Engineer: The target is the intracellular proteinase inhibitor BsuPI domain-containing protein from Roseisolibacter.

Target sequence: MFACGGPLPHVGGELLATVRPGTPDSAKASSAGATHAPRPHRARGDTLVGAALSVHTEDGVEFALAVENPGKHRVELSFPDGRTKEFVVYDAAGHEVWRWSRGRLFTQNMQTKMLASGDSVVYAERWAAPAPGRYTVVAQLRSANYPIVKQSAFVVPATPATGAVAQLAAH

Starting minibinder: QIKPYQFILDGELEAEQSEDDKIIRYYKYKDDEENLKLTFEKEDGEYKLKGAKNINTDEDVKFKEEDDGSLRLI

Modelled complex:
């Protein structure tokens, strides 16, 4: 079942709009707005966009959503506006405690991002001063043609770690 | 079409005033502590944020352009 547009199941229910690899192309329908860059009629094996979410807690919390094109053809990511990604953090009780886009203004112009074969792009943002606790981040690529939703649980410790390593700085 | 920036808040857009090349938007936060006035002006065919003000304190709010082209209020 392709989870589009309808009421989403509440399992992971914070907008679990995960685009499943191998979702029948009919879930995206071959219909599409004529104003967008190349749209995915369907997920082909070579045209799937890969994604990974990582979380680092050594100095505040850094979220990184890496998006890659492992296929042989370039992919053009199309976005309806300048808010191309989003990160939302929920506490252990399920309350939203932080959202990256809060307090920001984004152009309403359509955006595009080209990913050549084998290339990737990383969307990384920082939550500067979190209270200690257990959290879940939901990360989104807000692409019209390659939407991505990833989530990860993480812990902010009560005592800062010494000698933190910025594992994501090399992207 | 030329559109002003979309501002993402927990608050609500309370009012908008449109003039030839100028749009003013008023936002209300919970508890009325940070009501904001955003002034956009069209320059070179594109709306740009020209002013941000906390209405409750009558103080200007600074903003910073980020690497991705978004604007963040400070």
């Amino acid at each position: 079942m392709f989870a589009c547009g309808g009421p989403l199941p509440h399992v992971g229910g914070e907008l679990l709009a995960t685009v499943r690899p191998g979702t029948p192309d009919s879930a995206k329908a071959s219909s599409a707005g004529a104003t967008h860059a190349p749209r995915p009629h369907r997920a082909r094996g070579d045209t799937l966009v890969g994604a990974a979410l990582s979380v680092h807690t050594e100095d505040g919390v850094e979220f990184a959503l890496a998006v890659e094109n492992p296929g042989k053809h370039r992919v053009e990511l199309s976005f309806p506006d300048g808010r191309t990604k989003e990160f939302v953090v929920y506490d252990a009780a399920g309350h939203e405690v932080w959202r990256w886009s809060r307090g920001r203004l984004f152009t309403q112009n359509m955006q595009t991002k080209m990913l050549a074969s084998g290339d990737s792009v990383v969307y990384a943002e920082r939550w500067a001063a979190p209270a200690p606790g257990r959290y879940t981040v939901v990360a989104q690529l807000r692409s019209a043609n390659y939407p991505i939703v990833k989530q990860s649980a993480f812990v902010v410790p009560a005592t800062p770690a010494t000698g933190a390593v910025a594992q994501l700085a090399a992207h | 079409q030329i559109k002003p920036y979309q501002f993402i808040l927990d608050g609500e857009l309370e009012a908008e005033q449109s003039e030839d090349d100028k749009i003013i938007r008023y936002y209300k936060y919970k508890d009325d502590e940070e009501n904001l006035k955003l002034t956009f002006e069209k320059e070179d065919g594109e709306y740009k944020l020209k002013g941000a003000k906390n209405i409750n304190t009558d103080e200007d709010v600074k903003f910073k352009e980020e690497d991705d082209g978004s604007l963040r209020l400070i």

Analyst: All structures and binding effects here are computed predictions, not laboratory measurements.

Engineer: Do the binder substitutions L38W, E66Q, D68Q and L71I weaken or strengthen binding?

Analyst: They weaken predicted binding sharply, leaving no reliable pose. D68Q removes a salt bridge to target Lys85, and binder positions 38 and 71 both border target Leu105. Lost charge or crowding could be responsible. The starting design remains the baseline.

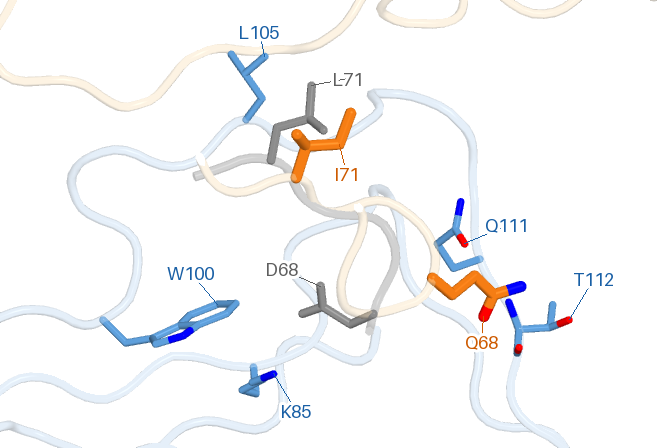
L71I and D68Q near target Lys85 and Leu105, with old side chains gray, new ones orange and target residues blue. Each close-up shows one of several predicted models, with close polar atoms joined by dashes; the discussion ignores those that don't recur across predictions.

Engineer: Describe the change in predicted affinity from Y5A with Q6K.

Analyst: It falls steeply, and the placement becomes uncertain. The binder's loop residue Tyr5 lies against target Leu105, Phe106 and Thr107, a surface alanine probably cannot cover. Lysine also adds charge beside target Gln108.

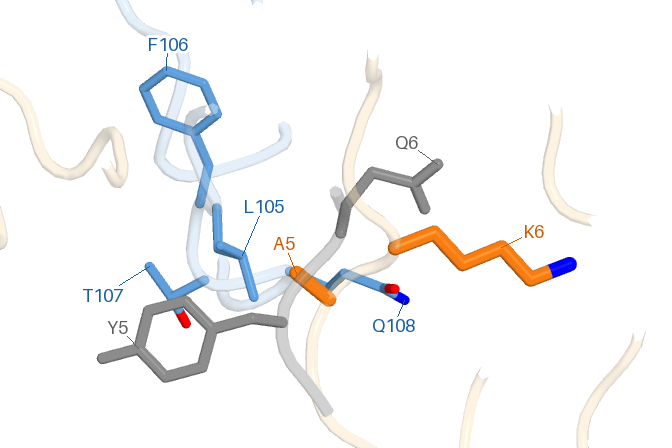
Q6K and Y5A overlaid on the baseline pose, beside target Leu105 through Gln108.

Engineer: By your best estimate, do Y5E, F7Y, I8L and L9F strengthen, weaken or preserve binding?

Analyst: They weaken it greatly, by this estimate, with no dependable complex. All four alter the binder loop running along target Gly103 through Thr107. Glutamate may sit poorly against that partly hydrophobic surface, but its effect isn't isolated.

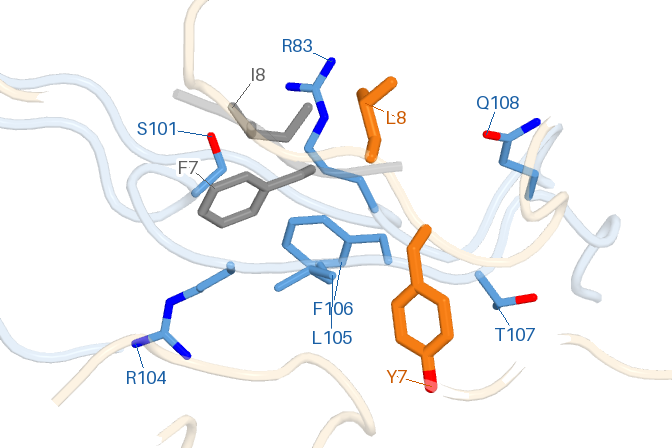
I8L and F7Y overlaid on the baseline pose, near target Ser101 and Arg104 through Gln108.

Engineer: With L9Y, Y29E, L38F and L71I, would the binder hold on more firmly?

Analyst: Yes, more firmly in the model, and this mutant becomes the baseline. Binder Leu9 only grazes target Gly103, whereas tyrosine spreads across Gly103, Arg104 and Leu105. Binder Phe38 now presses against that leucine, Ile71 preserves the backbone hydrogen bond to it, and Glu29 makes no lasting contact. Elsewhere, binder Gln6 gains a backbone bond to target Gln108, while binder Asp10 loses its salt bridge to target Arg102. Fuller aromatic coverage plausibly explains the gain.

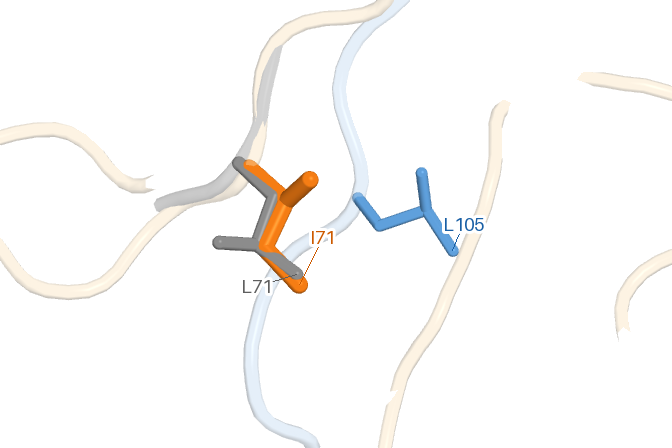
L71I beside target Leu105.

Engineer: Does Y5N with F7Y weaken or strengthen binding?

Analyst: It strengthens predicted binding, and both substitutions join the baseline. Binder Tyr5 by now only brushes target Asn109, while asparagine's amide hydrogen-bonds to both Thr107 and Asn109. Binder Tyr7 keeps phenylalanine's contacts with target Leu105 and Phe106 and adds Thr107. Both seem suited to the polar end of this target loop, though their contributions can't be separated.

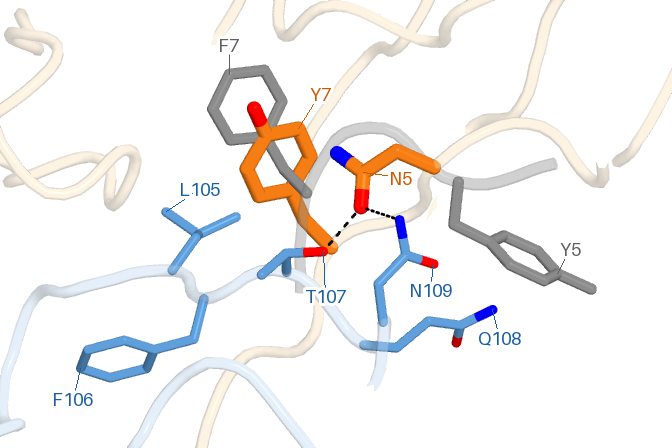
F7Y and Y5N along target Leu105 through Asn109.

Engineer: What happens to predicted affinity with Q6L, I71L, R72Y and L73N?

Analyst: It drops heavily, without a trustworthy pose. Binder Gln6 loses its polar group beside target Gln108. On the binder's last strand, Leu73 rests against target Gly103 and Leu105, so asparagine may give up useful hydrophobic contact.

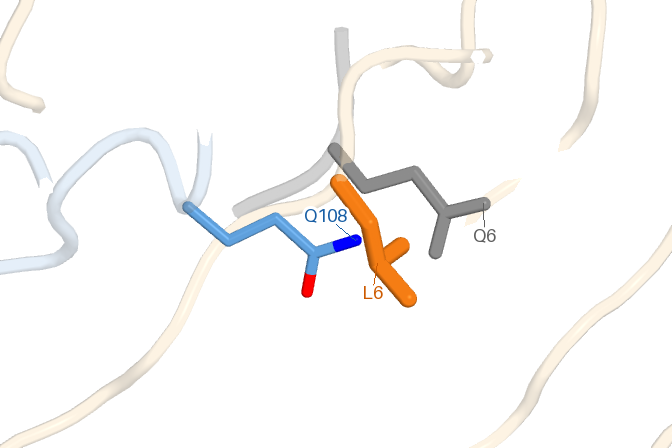
Q6L beside target Gln108.

Engineer: Would you estimate that N5D, I8L, Y9F and K42L strengthen, weaken or preserve binding?

Analyst: They weaken it substantially, by this estimate, and the binder moves. Its Asp5, lacking asparagine's side-chain donor, no longer bonds to target Thr107 or Asn109. Binder Leu8 trades side-chain contact with target Phe106 for Gln108. Binder Phe9 keeps tyrosine's contacts and position 42 stays off the interface, so I suspect positions 5 and 8.

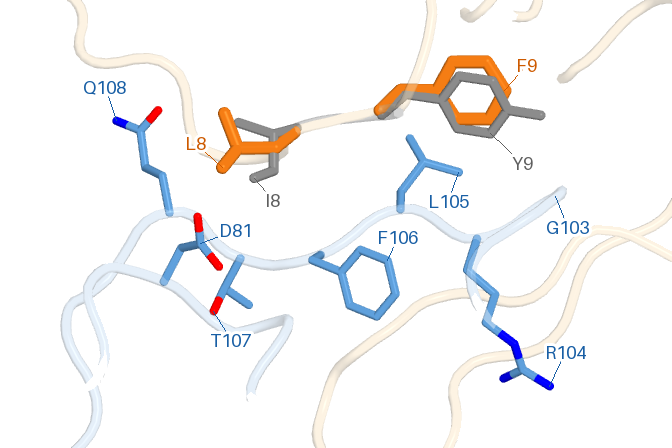
I8L and Y9F near target Asp81 and Gly103 through Gln108.

Engineer: Would Y9S, D32F, F38W and R72K give a firmer hold?

Analyst: No, a much looser one is predicted, with no settled placement. Serine removes the binder's ring over target Gly103 through Leu105, and D32F removes a salt bridge that the baseline makes with target Arg102. Either could matter.

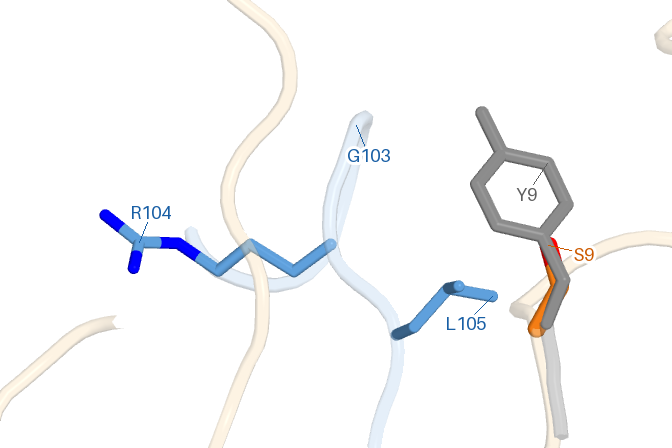
Y9S beside target Gly103, Arg104 and Leu105.

Engineer: Does K3S with I8L weaken or strengthen binding?

Analyst: It weakens predicted binding. Binder position 3 goes from no stable contact to skimming target Gln108. Binder Leu8 again keeps its backbone bond to target Phe106 but loses the side-chain contact. As the binder repositions, its Asn5 lets go of target Thr107 and its Asp32 of target Arg102. Isoleucine's branching near the backbone may help set this loop, although K3S could contribute.

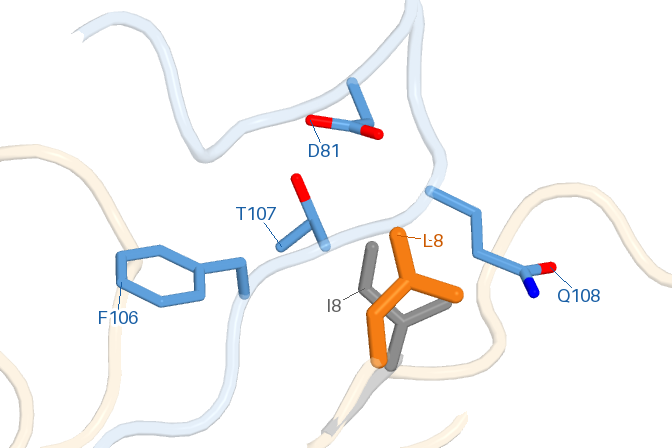
I8L among target Asp81, Phe106, Thr107 and Gln108.

Engineer: Describe the predicted affinity after Q6I, I8M, D32Y and R72Y.

Analyst: It falls a long way, and the binder docks differently. Its positions 6 and 8 lose their backbone bonds to target Gln108 and Phe106, and Asp31 and position 32 lose their salt bridges to target Arg102. Binder Tyr72 leaves target Arg104 to meet Asp81, Phe106 and Gln108 and hydrogen-bond to Arg83, which apparently doesn't compensate.

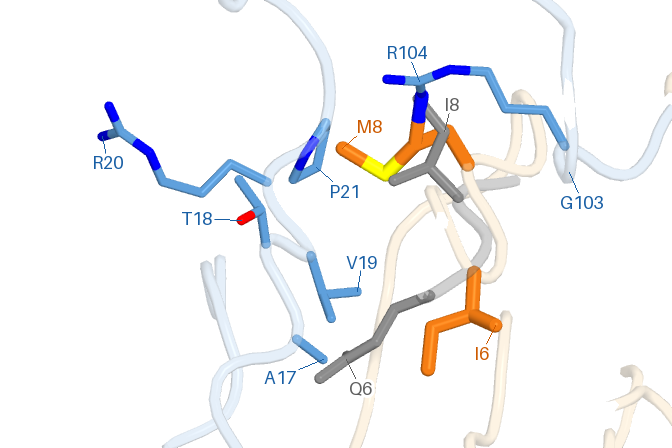
I8M and Q6I with the old binder overlaid on the new pose, near target Ala17 through Pro21, Gly103 and Arg104.

Engineer: What's your estimate for Y7H, D32N, F38Y and I71V: stronger, weaker or preserved binding?

Analyst: Far weaker, by this estimate, with no credible pose. Binder positions 7, 38 and 71 all touch target Leu105, and each becomes smaller or more polar, which may loosen that hydrophobic cluster. D32N also neutralizes a partner of target Arg102.

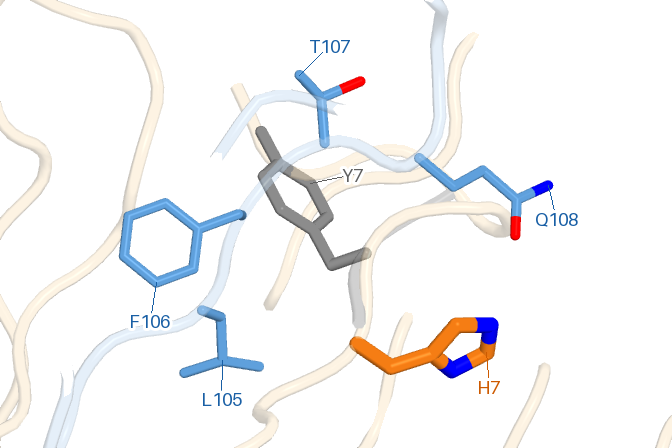
Y7H overlaid on the baseline pose, beside target Leu105 through Gln108.

Engineer: Would the binder grip more firmly with Y7S, I8Y, D31K and F38Y?

Analyst: No, much less firmly in the model, which can't place it convincingly. Y7S strips a ring from target Leu105 through Thr107, and I8Y adds bulk by target Phe106. D31K may turn attraction to target Arg102 into repulsion.

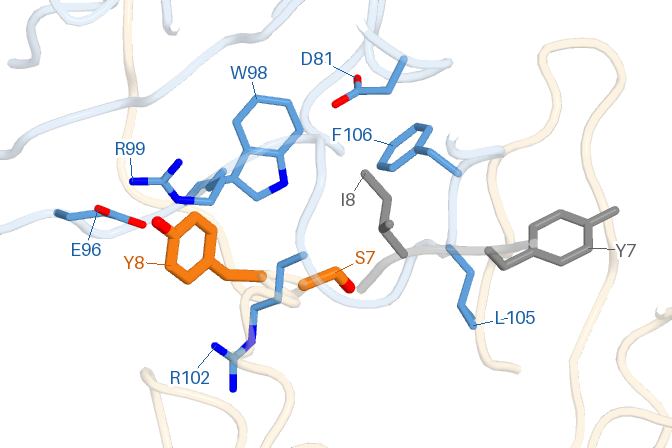
I8Y and Y7S overlaid on the baseline pose, near target Asp81, Arg102, Leu105 and Phe106.

Engineer: Do N5H, I8V, Y9D and F38W weaken or strengthen binding?

Analyst: They weaken predicted binding severely, and no clear pose emerges. Histidine may not reproduce binder Asn5's hydrogen bonds, valine offers target Phe106 less surface, and aspartate replaces a ring with a charge beside target Leu105.

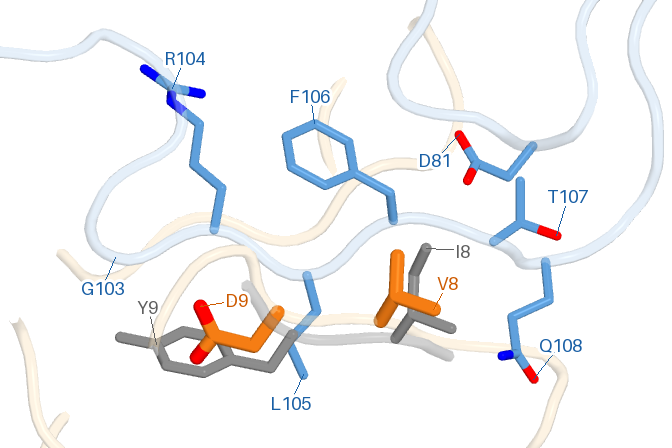
I8V and Y9D near target Asp81 and Gly103 through Gln108.

Engineer: How does predicted affinity respond to E29D with L73D?

Analyst: It plunges, leaving the complex ill-defined. In this baseline, binder Glu29 forms a salt bridge with target Arg102, which the shorter aspartate might miss. L73D puts a charge where leucine meets target Gly103 and Leu105, possibly disturbing the backbone bond to Gly103 too.

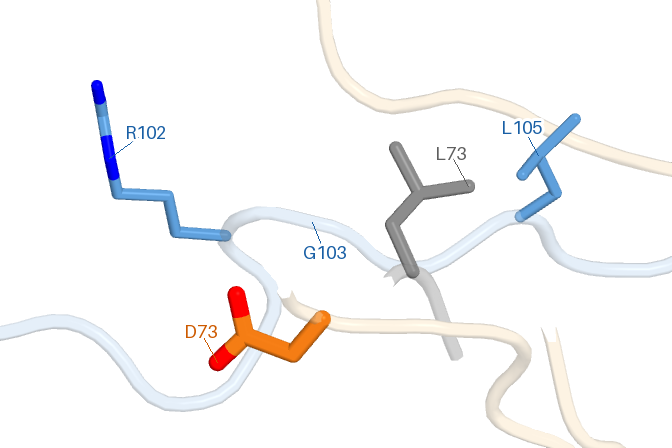
L73D overlaid on the baseline pose, beside target Arg102, Gly103 and Leu105.

Engineer: Do you estimate that I8V, Y9W, F38W and R72Q strengthen, weaken or preserve binding?

Analyst: They weaken it greatly, by this estimate, and the docking is unreliable. Tryptophans at binder positions 9 and 38 may overcrowd target Leu105. Every mutant carrying Trp38 fares badly, though always alongside other substitutions.

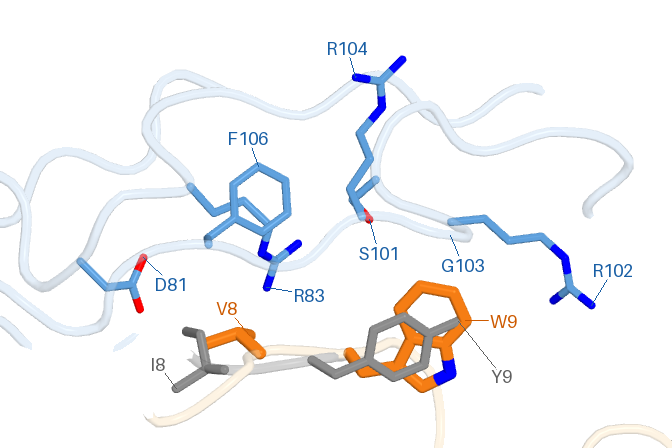
I8V and Y9W overlaid on the baseline pose, near target Asp81, Ser101 through Arg104, and Phe106.

Engineer: Would D20G with R72E make the hold firmer?

Analyst: No, the predicted hold is far weaker. Binder Glu72 replaces a like-charge pairing with a salt bridge to target Arg104, but the binder shifts and its Asn5 loses target Thr107 and Asn109. Binder position 20 stays off the interface. The local contacts don't explain the shift, but here a new salt bridge isn't enough.

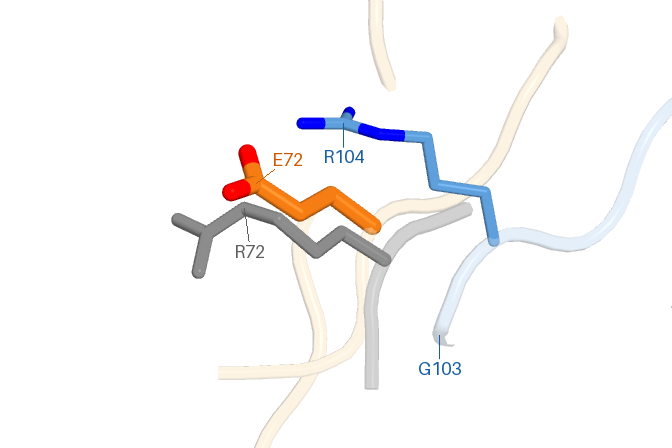
R72E beside target Gly103 and Arg104.

Engineer: Do I8A, D10N, E29M and F38I weaken or strengthen binding?

Analyst: They weaken predicted binding drastically, with no secure pose. Binder positions 8 and 38 shrink beside target Phe106 and Leu105, while positions 10 and 29 lose the charges that pair with target Arg99 and Arg102. The losses probably add up.

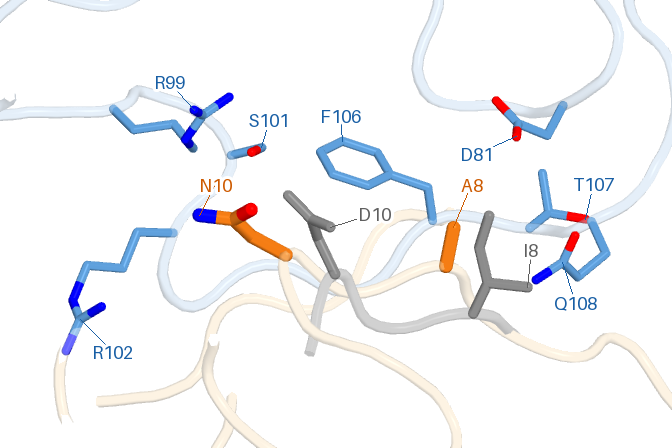
I8A and D10N near target Asp81, Arg99, Arg102 and Phe106.

Engineer: Which design comes out best overall?

Analyst: The baseline carrying Y5N, F7Y, L9Y, Y29E, L38F and L71I. Its modelled interface is confident, and its predicted binding is far better than the starting design's.

Final sequence: QIKPNQYIYDGELEAEQSEDDKIIRYYKEKDDEENLKFTFEKEDGEYKLKGAKNINTDEDVKFKEEDDGSIRLI

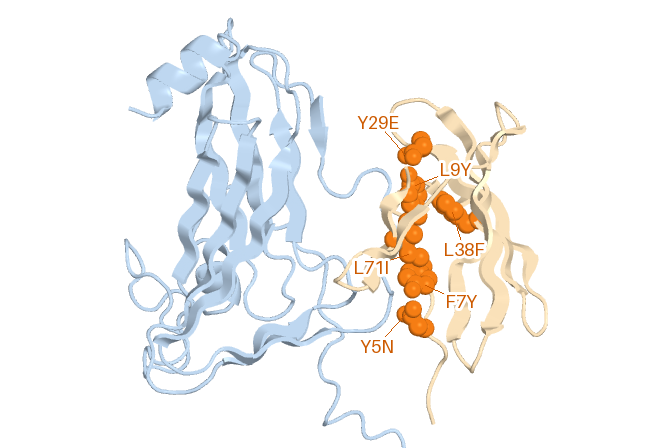
The final complex, with the target pale blue, the binder pale orange and side chains that differ from the start as orange spheres.

Engineer: What does this target want from a binder?

Analyst: The predictions favor gripping the target loop from Arg102 to Asn109. Its Leu105 is surrounded by binder Tyr7, Tyr9, Phe38, Phe40, Ile71 and Leu73, so aromatic and aliphatic side chains suit those positions. Binder positions 6, 8, 71 and 73 supply backbone hydrogen bonds, with isoleucine favored at 8 against target Phe106.

Around that core, the predictions favor binder Asn5 for hydrogen bonds to target Thr107 and Asn109, acidic binder residues at 29, 31 and 32 for target Arg102, and binder Asp10 for target Arg99.

They disfavor mutants that shrink, charge or overfill the cluster around target Leu105, replace binder Ile8 or remove those acids. Binder Arg72 is also best kept, despite neighboring target Arg104. Because every substitution comes with others, these preferences are inferences from combinations.